Mutations in a helical minibinder against prefoldin subunit 2

The target is prefoldin subunit 2 from Fungi incertae sedis.

Target sequence: MSQNDIVKEFNAYKQELQGLASKAGELEMEIEEHKLVIDTIKPMEPERTCFRLINGVLVERTVKEVLPALEANLEGISKIISVIMEQYKKKETEFIEFQKKNKIRDGQINQS

Starting binder sequence: SEALERLERLLDRFEEFLGRLSEFFEEQLRRSEEGGSSDRRELAREAIDLIEEQQRAAETIEEVIEELEEEERR

Structure prediction before any mutation:
């Protein structure tokens, strides 16, 4: 493997790891956004302290029909995060082995 | 109903995000077919399946929201 090929592959590993980390962060932001919406919809159920005329009926239907689906979305996002983190660990292991195979230490390949 | 508007915006953004995420894992599949490990292919395929499930769930939620908004206008 030529030196130029080694540098290209090193940078490809770094780019993929950075991409996986970025996607995990985006998914964590989606989790937080789902939680905010769930928190907004959940208290729209009838509370004992307030009457809501027509909106009270609409709120109950929304919570019964949409809230479980939003919580399932949250679970699905969490599963996808787990897959991304496993991909990250496997790719990171491959990166470490690539560096050992080519006798590379962090900082020996200068990147721009 | 501001809560329903926030829910609609969330679902629209989420569906767009799922599309980008699917493309990300499809690219991983293409690269792993060129010499990647079978474990990485399995993980990418699993992620794509999960994303497709979320896309169908999001469509169902949008249909419910549209029905609820229609009733609110009455």
């Amino acid at each position: 493997m030529s030196q130029n090929d080694i540098v290209k592959e090193f940078n490809a590993y770094k780019q993929e790891l950075q991409g996986l980390a970025s996607k995990a962060g985006e998914l964590e932001m989606e989790i937080e956004e789902h939680k905010l919406v769930i928190d907004t919809i959940k208290p729209m159920e009838p509370e004992r302290t307030c009457f809501r005329l027509i909106n009270g009926v609409l709120v109950e239907r929304t919570v019964k029909e949409v809230l479980p689906a939003l919580e399932a979305n949250l679970e699905g996002i969490s599963k996808i995060i787990s897959v991304i983190m496993e991909q990250y660990k496997k790719k990171e292991t491959e990166f470490i082995e690539f560096q050992k195979k080519n006798k590379i230490r962090d900082g020996q390949i200068n990147q721009s | 109903s501001e809560a329903l508007e926030r829910l609609e915006r969330l679902l629209d953004r989420f569906e767009e995000f799922l599309g980008r995420l699917s493309e990300f894992f499809e690219e991983q599949l293409r690269r792993s077919e060129e010499g990647g490990s079978s474990d990485r292919r399995e993980l990418a395929r699993e992620a794509i399946d999960l994303i497709e499930e979320q896309q169908r769930a999001a469509e169902t939620i949008e249909e419910v929201i549209e029905e609820l908004e229609e009733e609110e206008r009455r």

All structures and mutational effects described here come from computer prediction, not from measurement.

The first design carries F17P in helix 1 and is predicted to bind far more weakly than the incumbent, which at this point is the starting binder. F17 lies against target E26, L27 and E30, whereas the proline variant cannot be placed reliably on the target. Proline removes the aromatic ring and lacks the backbone NH that a helix needs, and either could contribute.

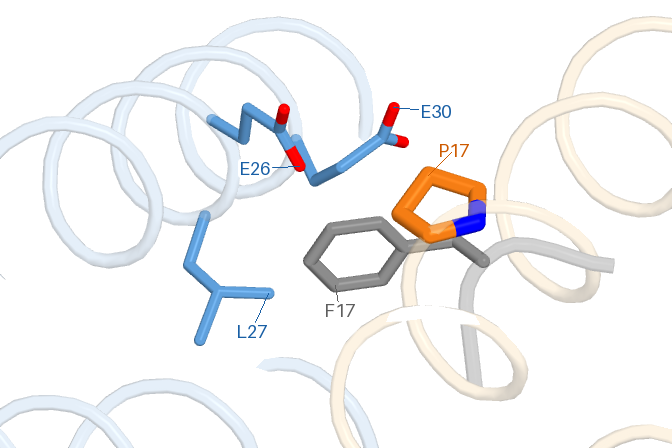
F17P beside target E26, L27 and E30, with the old side chain in gray, the new one in orange and target residues in blue. Each close-up shows one of several predicted models, with close polar atoms joined by dashes; the text counts only contacts that most of the models share.

The F24Y/V64I design outperforms the incumbent in the model and replaces it. In helix 1, Y24 keeps the contacts of F24 with target L20 and K23. In helix 2, the slightly larger I64 stays against target E65 and V66 and also reaches R61. That extra reach may help, but neither mutation is tested alone.

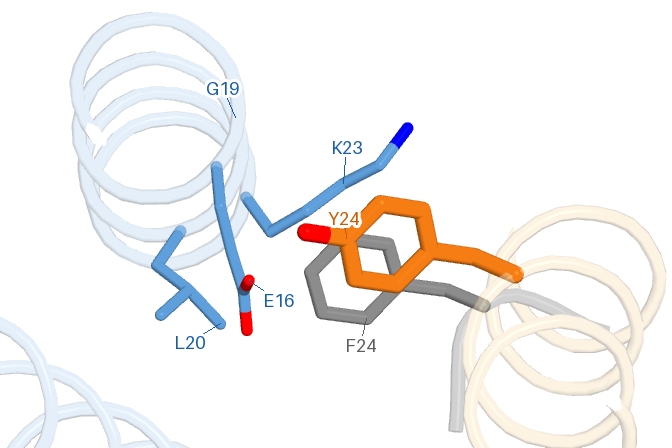
F24Y with target E16, G19, L20 and K23.

Predicted binding after L43H/E67Y, both in helix 2, is about the same, and the incumbent stays. H43 retains target Q87 and K90 but gives up V83 and E86. Y67 rests on target C50 and R52, without the salt bridges that E67 makes to R52 and R61. Binder R13 gains a salt bridge to target E33, so gains and losses may cancel.

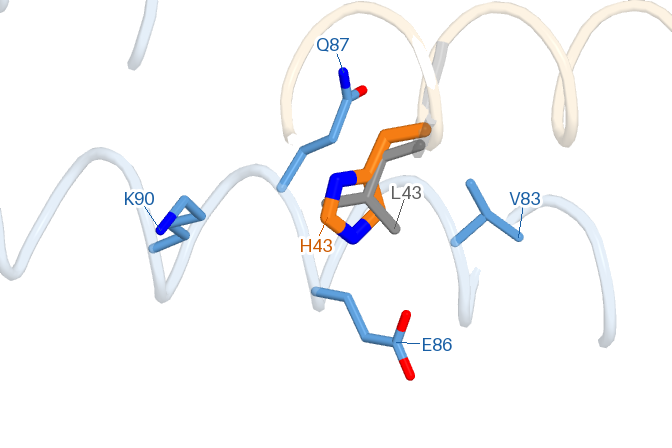
L43H with target V83, E86, Q87 and K90.

L43F is expected to come out ahead of the incumbent and is carried forward. The phenylalanine keeps target V83 and Q87 and exchanges the charged E86 and K90 for L20 and I84. The larger ring probably helps by reaching a hydrophobic patch, formed by distant parts of the target chain, that neither leucine nor histidine fully covers.

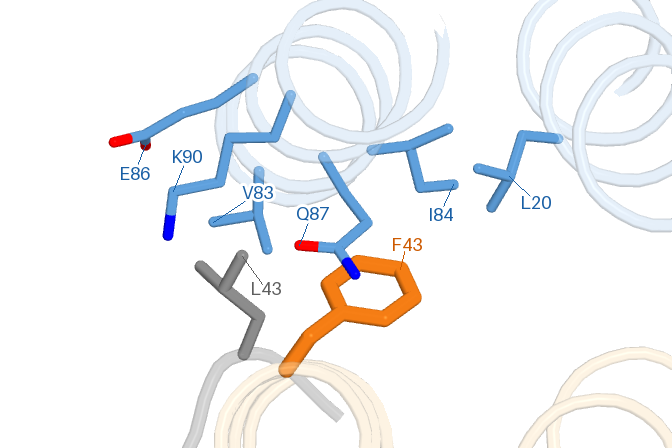
L43F with target L20, V83, I84, E86, Q87 and K90.

With F14I/D39S, the modelled binder holds the target much less tightly, and the pair is dropped. In helix 1, F14 touches target E30, H34 and I77, while I14 reaches only H34. In helix 2, S39 loses the hydrogen bond to target Q87 and the salt bridges to K90 and K91 that D39 provides. Either loss could account for the decline.

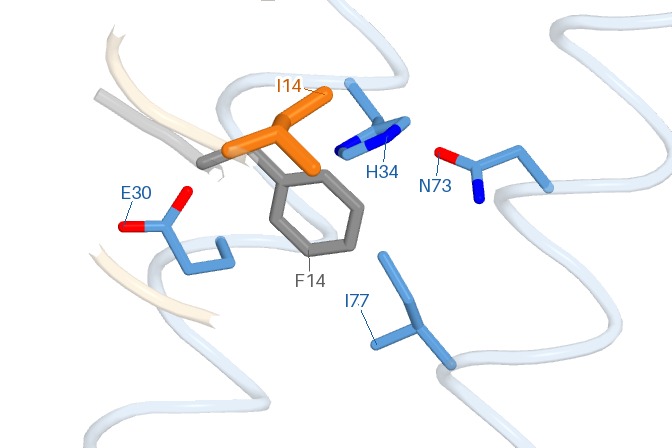
F14I with target E30, H34, N73 and I77.

For F14L alone, the computed result is also far worse than the incumbent. Like isoleucine, leucine keeps target H34 and loses E30 and I77, and the salt bridge from binder D39 to target K91 disappears too. Hydrophobicity is evidently not enough at position 14, and in this pose the length and flat face of the ring seem to matter.

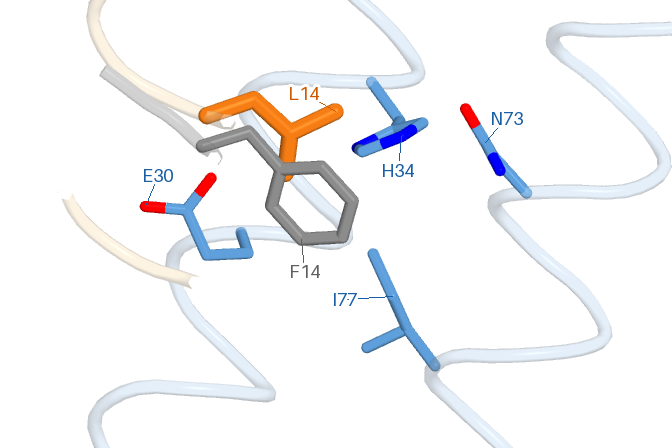
F14L with target E30, H34, N73 and I77.

The loop mutation S37D is predicted to perform like the incumbent and is not kept. S37 only grazes target K91, whereas D37 forms a salt bridge with it. Binder D39 loses its own bridge to that lysine, so the new charge appears to take over an interaction instead of adding one.

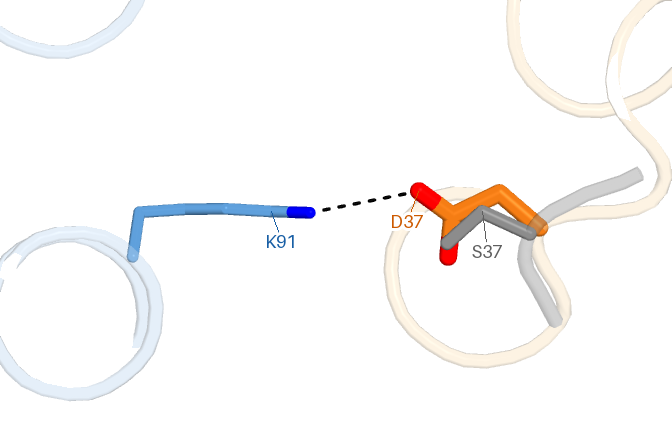
S37D with target K91.

Modelled binding after S1N/A3M is stronger, and this design becomes the incumbent. At the N terminus, S1 has no lasting contact and N1 only brushes target L58. In helix 1, A3 touches target M44, while the longer, flexible M3 extends to I41, V59 and T62. Filling this largely nonpolar site is the likelier source of the gain, although the two mutations are not separated.

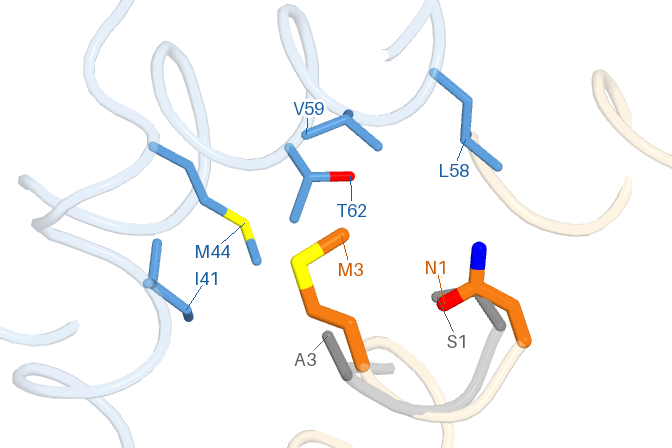
S1N/A3M with target I41, M44, L58, V59 and T62.

L50D, in helix 2, should fall far behind the incumbent according to the model, and is discarded. L50 lies across target K79, I80 and V83. D50 forms a salt bridge with K79 and stays near I80 but loses V83, while binder D39 loses its bonds to target Q87 and K91. The new ion pair probably cannot repay the cost of stripping water from a carboxylate beside nonpolar residues.

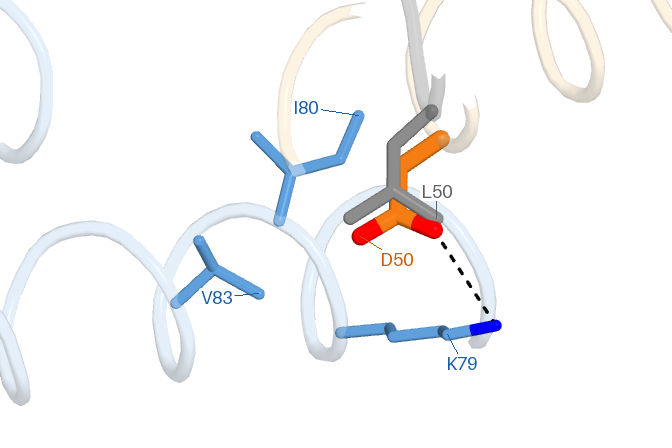
L50D with target K79, I80 and V83.

With I64S, the binder is predicted to bind much less tightly, so I64 stays. In the incumbent, I64 only skims target E65 and V66, and S64 has no persistent partner. The whole binder shifts: M3 moves from target T62 to T40, R6 trades its hydrogen bond to target T40 for a salt bridge to E33, and F14 leaves target E30. The slight local contacts do not explain so large an effect.

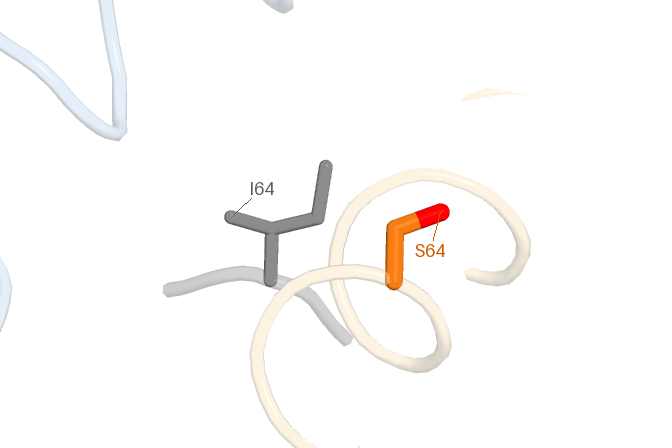
I64S, with the old binder superimposed on the new pose and no target residue near enough to draw.

The computed outcome for F14V/R40N is worse than the incumbent, and the pair is set aside. V14, like the other aliphatic replacements, retains only target H34. In helix 2, N40 gives up the salt bridge of R40 to target E16 and hydrogen bonds to Q87 and K91, which binder D39 releases. It also removes a positive charge near target K91, which might soften the loss, but the contributions cannot be separated.

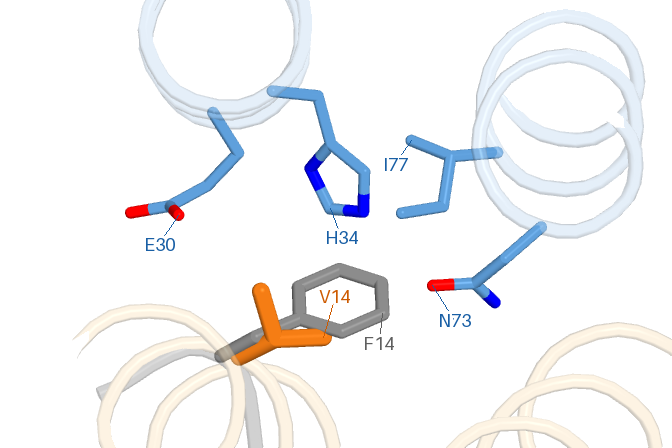
F14V with target E30, H34, N73 and I77.

The E46F design matches the incumbent in the prediction and is not adopted. Both side chains at this helix 2 position touch only target V83. Binder Q54 gains contacts with target N73 and I80, but binder L50 loses K79 and I80. The ring finds no new partner, which may be why it brings no benefit.

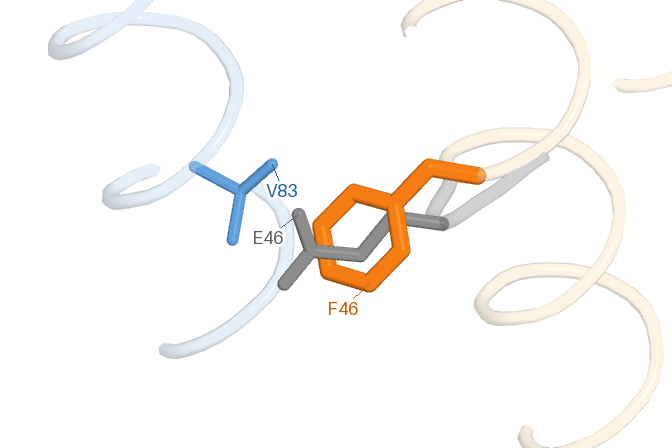
E46F with target V83.

Predicted binding after F14N/I64R is essentially unchanged, and the incumbent remains. N14 replaces the ring's contacts at target E30, H34 and I77 with a hydrogen bond to N73, and R64 has no stable partner. The binder shifts, with M3 and R6 changing partners as they do in I64S. The contacts do not explain why this pair is tolerated when other changes at these positions are costly, though the altered pose may depend less on F14 and I64.

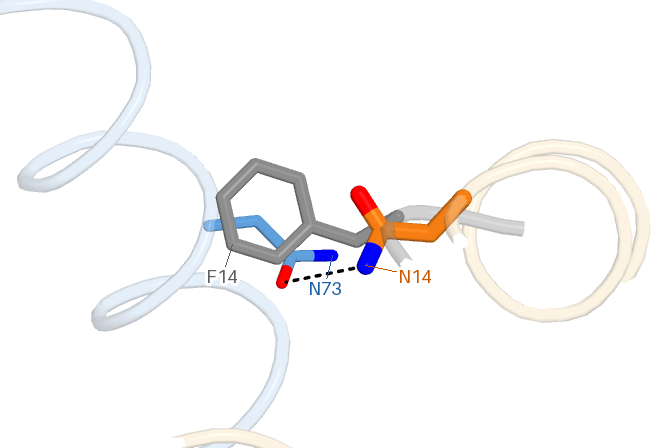
F14N with target N73, the old binder superimposed on the new pose.

L10Y/R13S, both in helix 1, is expected to trail the incumbent and is not retained. Y10 keeps the contacts of L10 with target E33, H34 and V37 and adds hydrogen bonds to E30 and H34. S13 loses the salt bridge of R13 to target E33, while binder M3 and L7 lose target I41 and V37, respectively. The missing charge or disturbed packing around the bulkier tyrosine could be responsible.

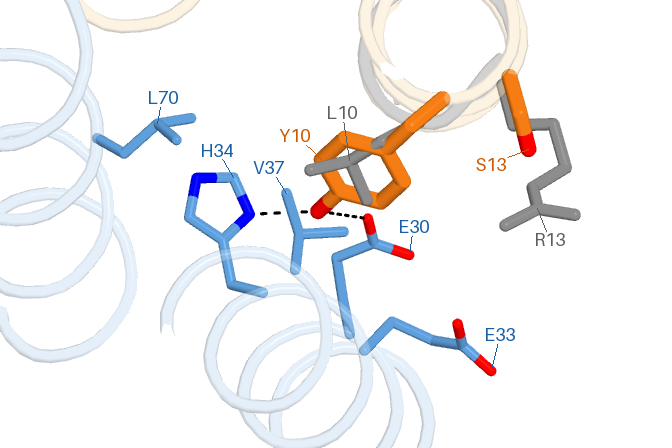
L10Y/R13S with target E30, E33, H34, V37 and L70.

With L4I, the modelled binder holds the target just as tightly, and L4 is left in place. Both isomers touch target L58 from the start of helix 1, suggesting that this site is indifferent to where the side chain branches.

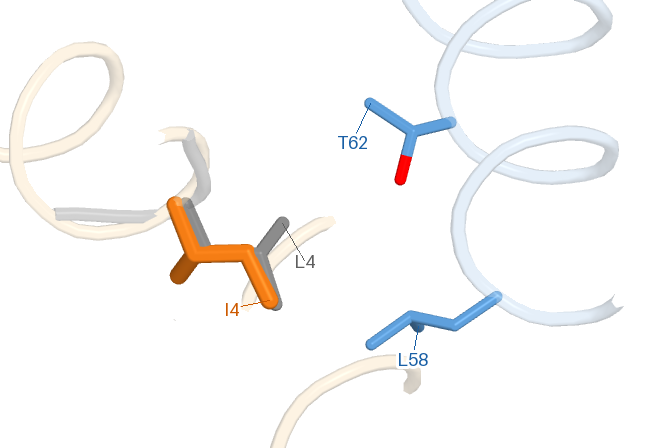
L4I with target L58 and T62.

For F17Y, the computed result is equivalent to the incumbent, which is retained. Y17 preserves the contacts with target E26, L27 and E30 and adds a hydrogen bond to E26. The ring appears to do the work, and the hydroxyl may simply exchange a bond to water for one to the target.

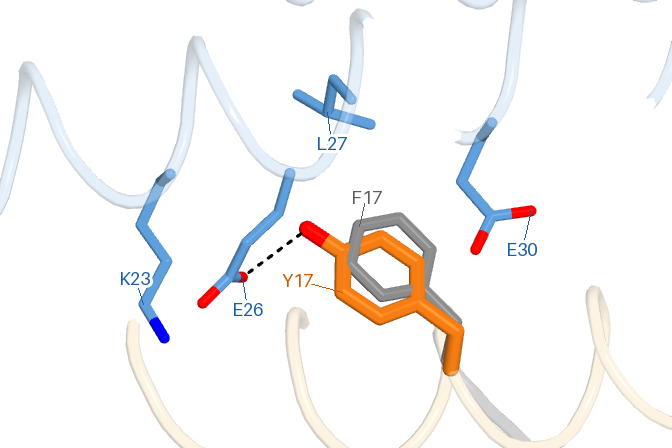
F17Y with target K23, E26, L27 and E30.

The best design overall is S1N/A3M/F24Y/L43F/V64I. It has a confidently modelled interface and is predicted to bind far better than the starting binder.

Final binder sequence: NEMLERLERLLDRFEEFLGRLSEYFEEQLRRSEEGGSSDRREFAREAIDLIEEQQRAAETIEEIIEELEEEERR

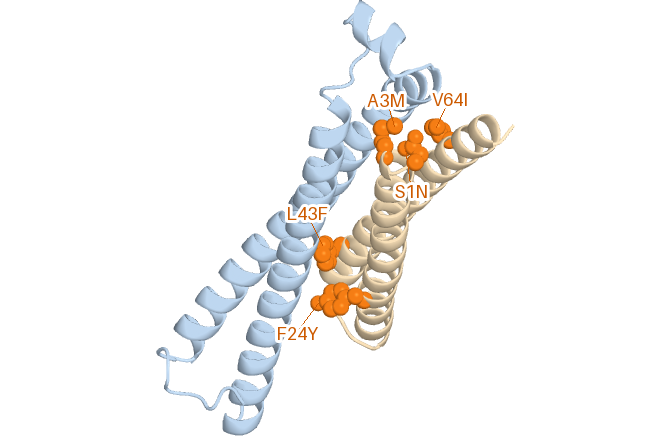
The final complex, with the target in pale blue, the binder in pale orange and side chains that differ from the start as orange spheres.

For this target, the predictions favor nonpolar side chains along both binder helices, large enough to reach the target's hydrophobic residues. Helix 1 is best served by phenylalanine at 14, spanning target E30, H34 and I77, and by phenylalanine or tyrosine at 17, over target L27. Helix 2 favors phenylalanine at 43, against target L20, V83 and I84, and leucine at 50, against target I80 and V83. Methionine at 3, tyrosine at 24 and isoleucine at 64 belong to improved designs, although each enters with a second mutation. Binder R13, D39 and R40 complement the charges of target E33, K90/K91 and E16, respectively, and seem worth keeping, though their removal is tested only in pairs.

The predictions disfavor proline at 17, smaller aliphatic residues at 14, aspartate at 50 and serine at 64. An added salt bridge at 37, ring at 46 or hydrogen bond at 17 brings no predicted gain, so a new contact seems most useful when it covers nonpolar surface the binder does not already reach.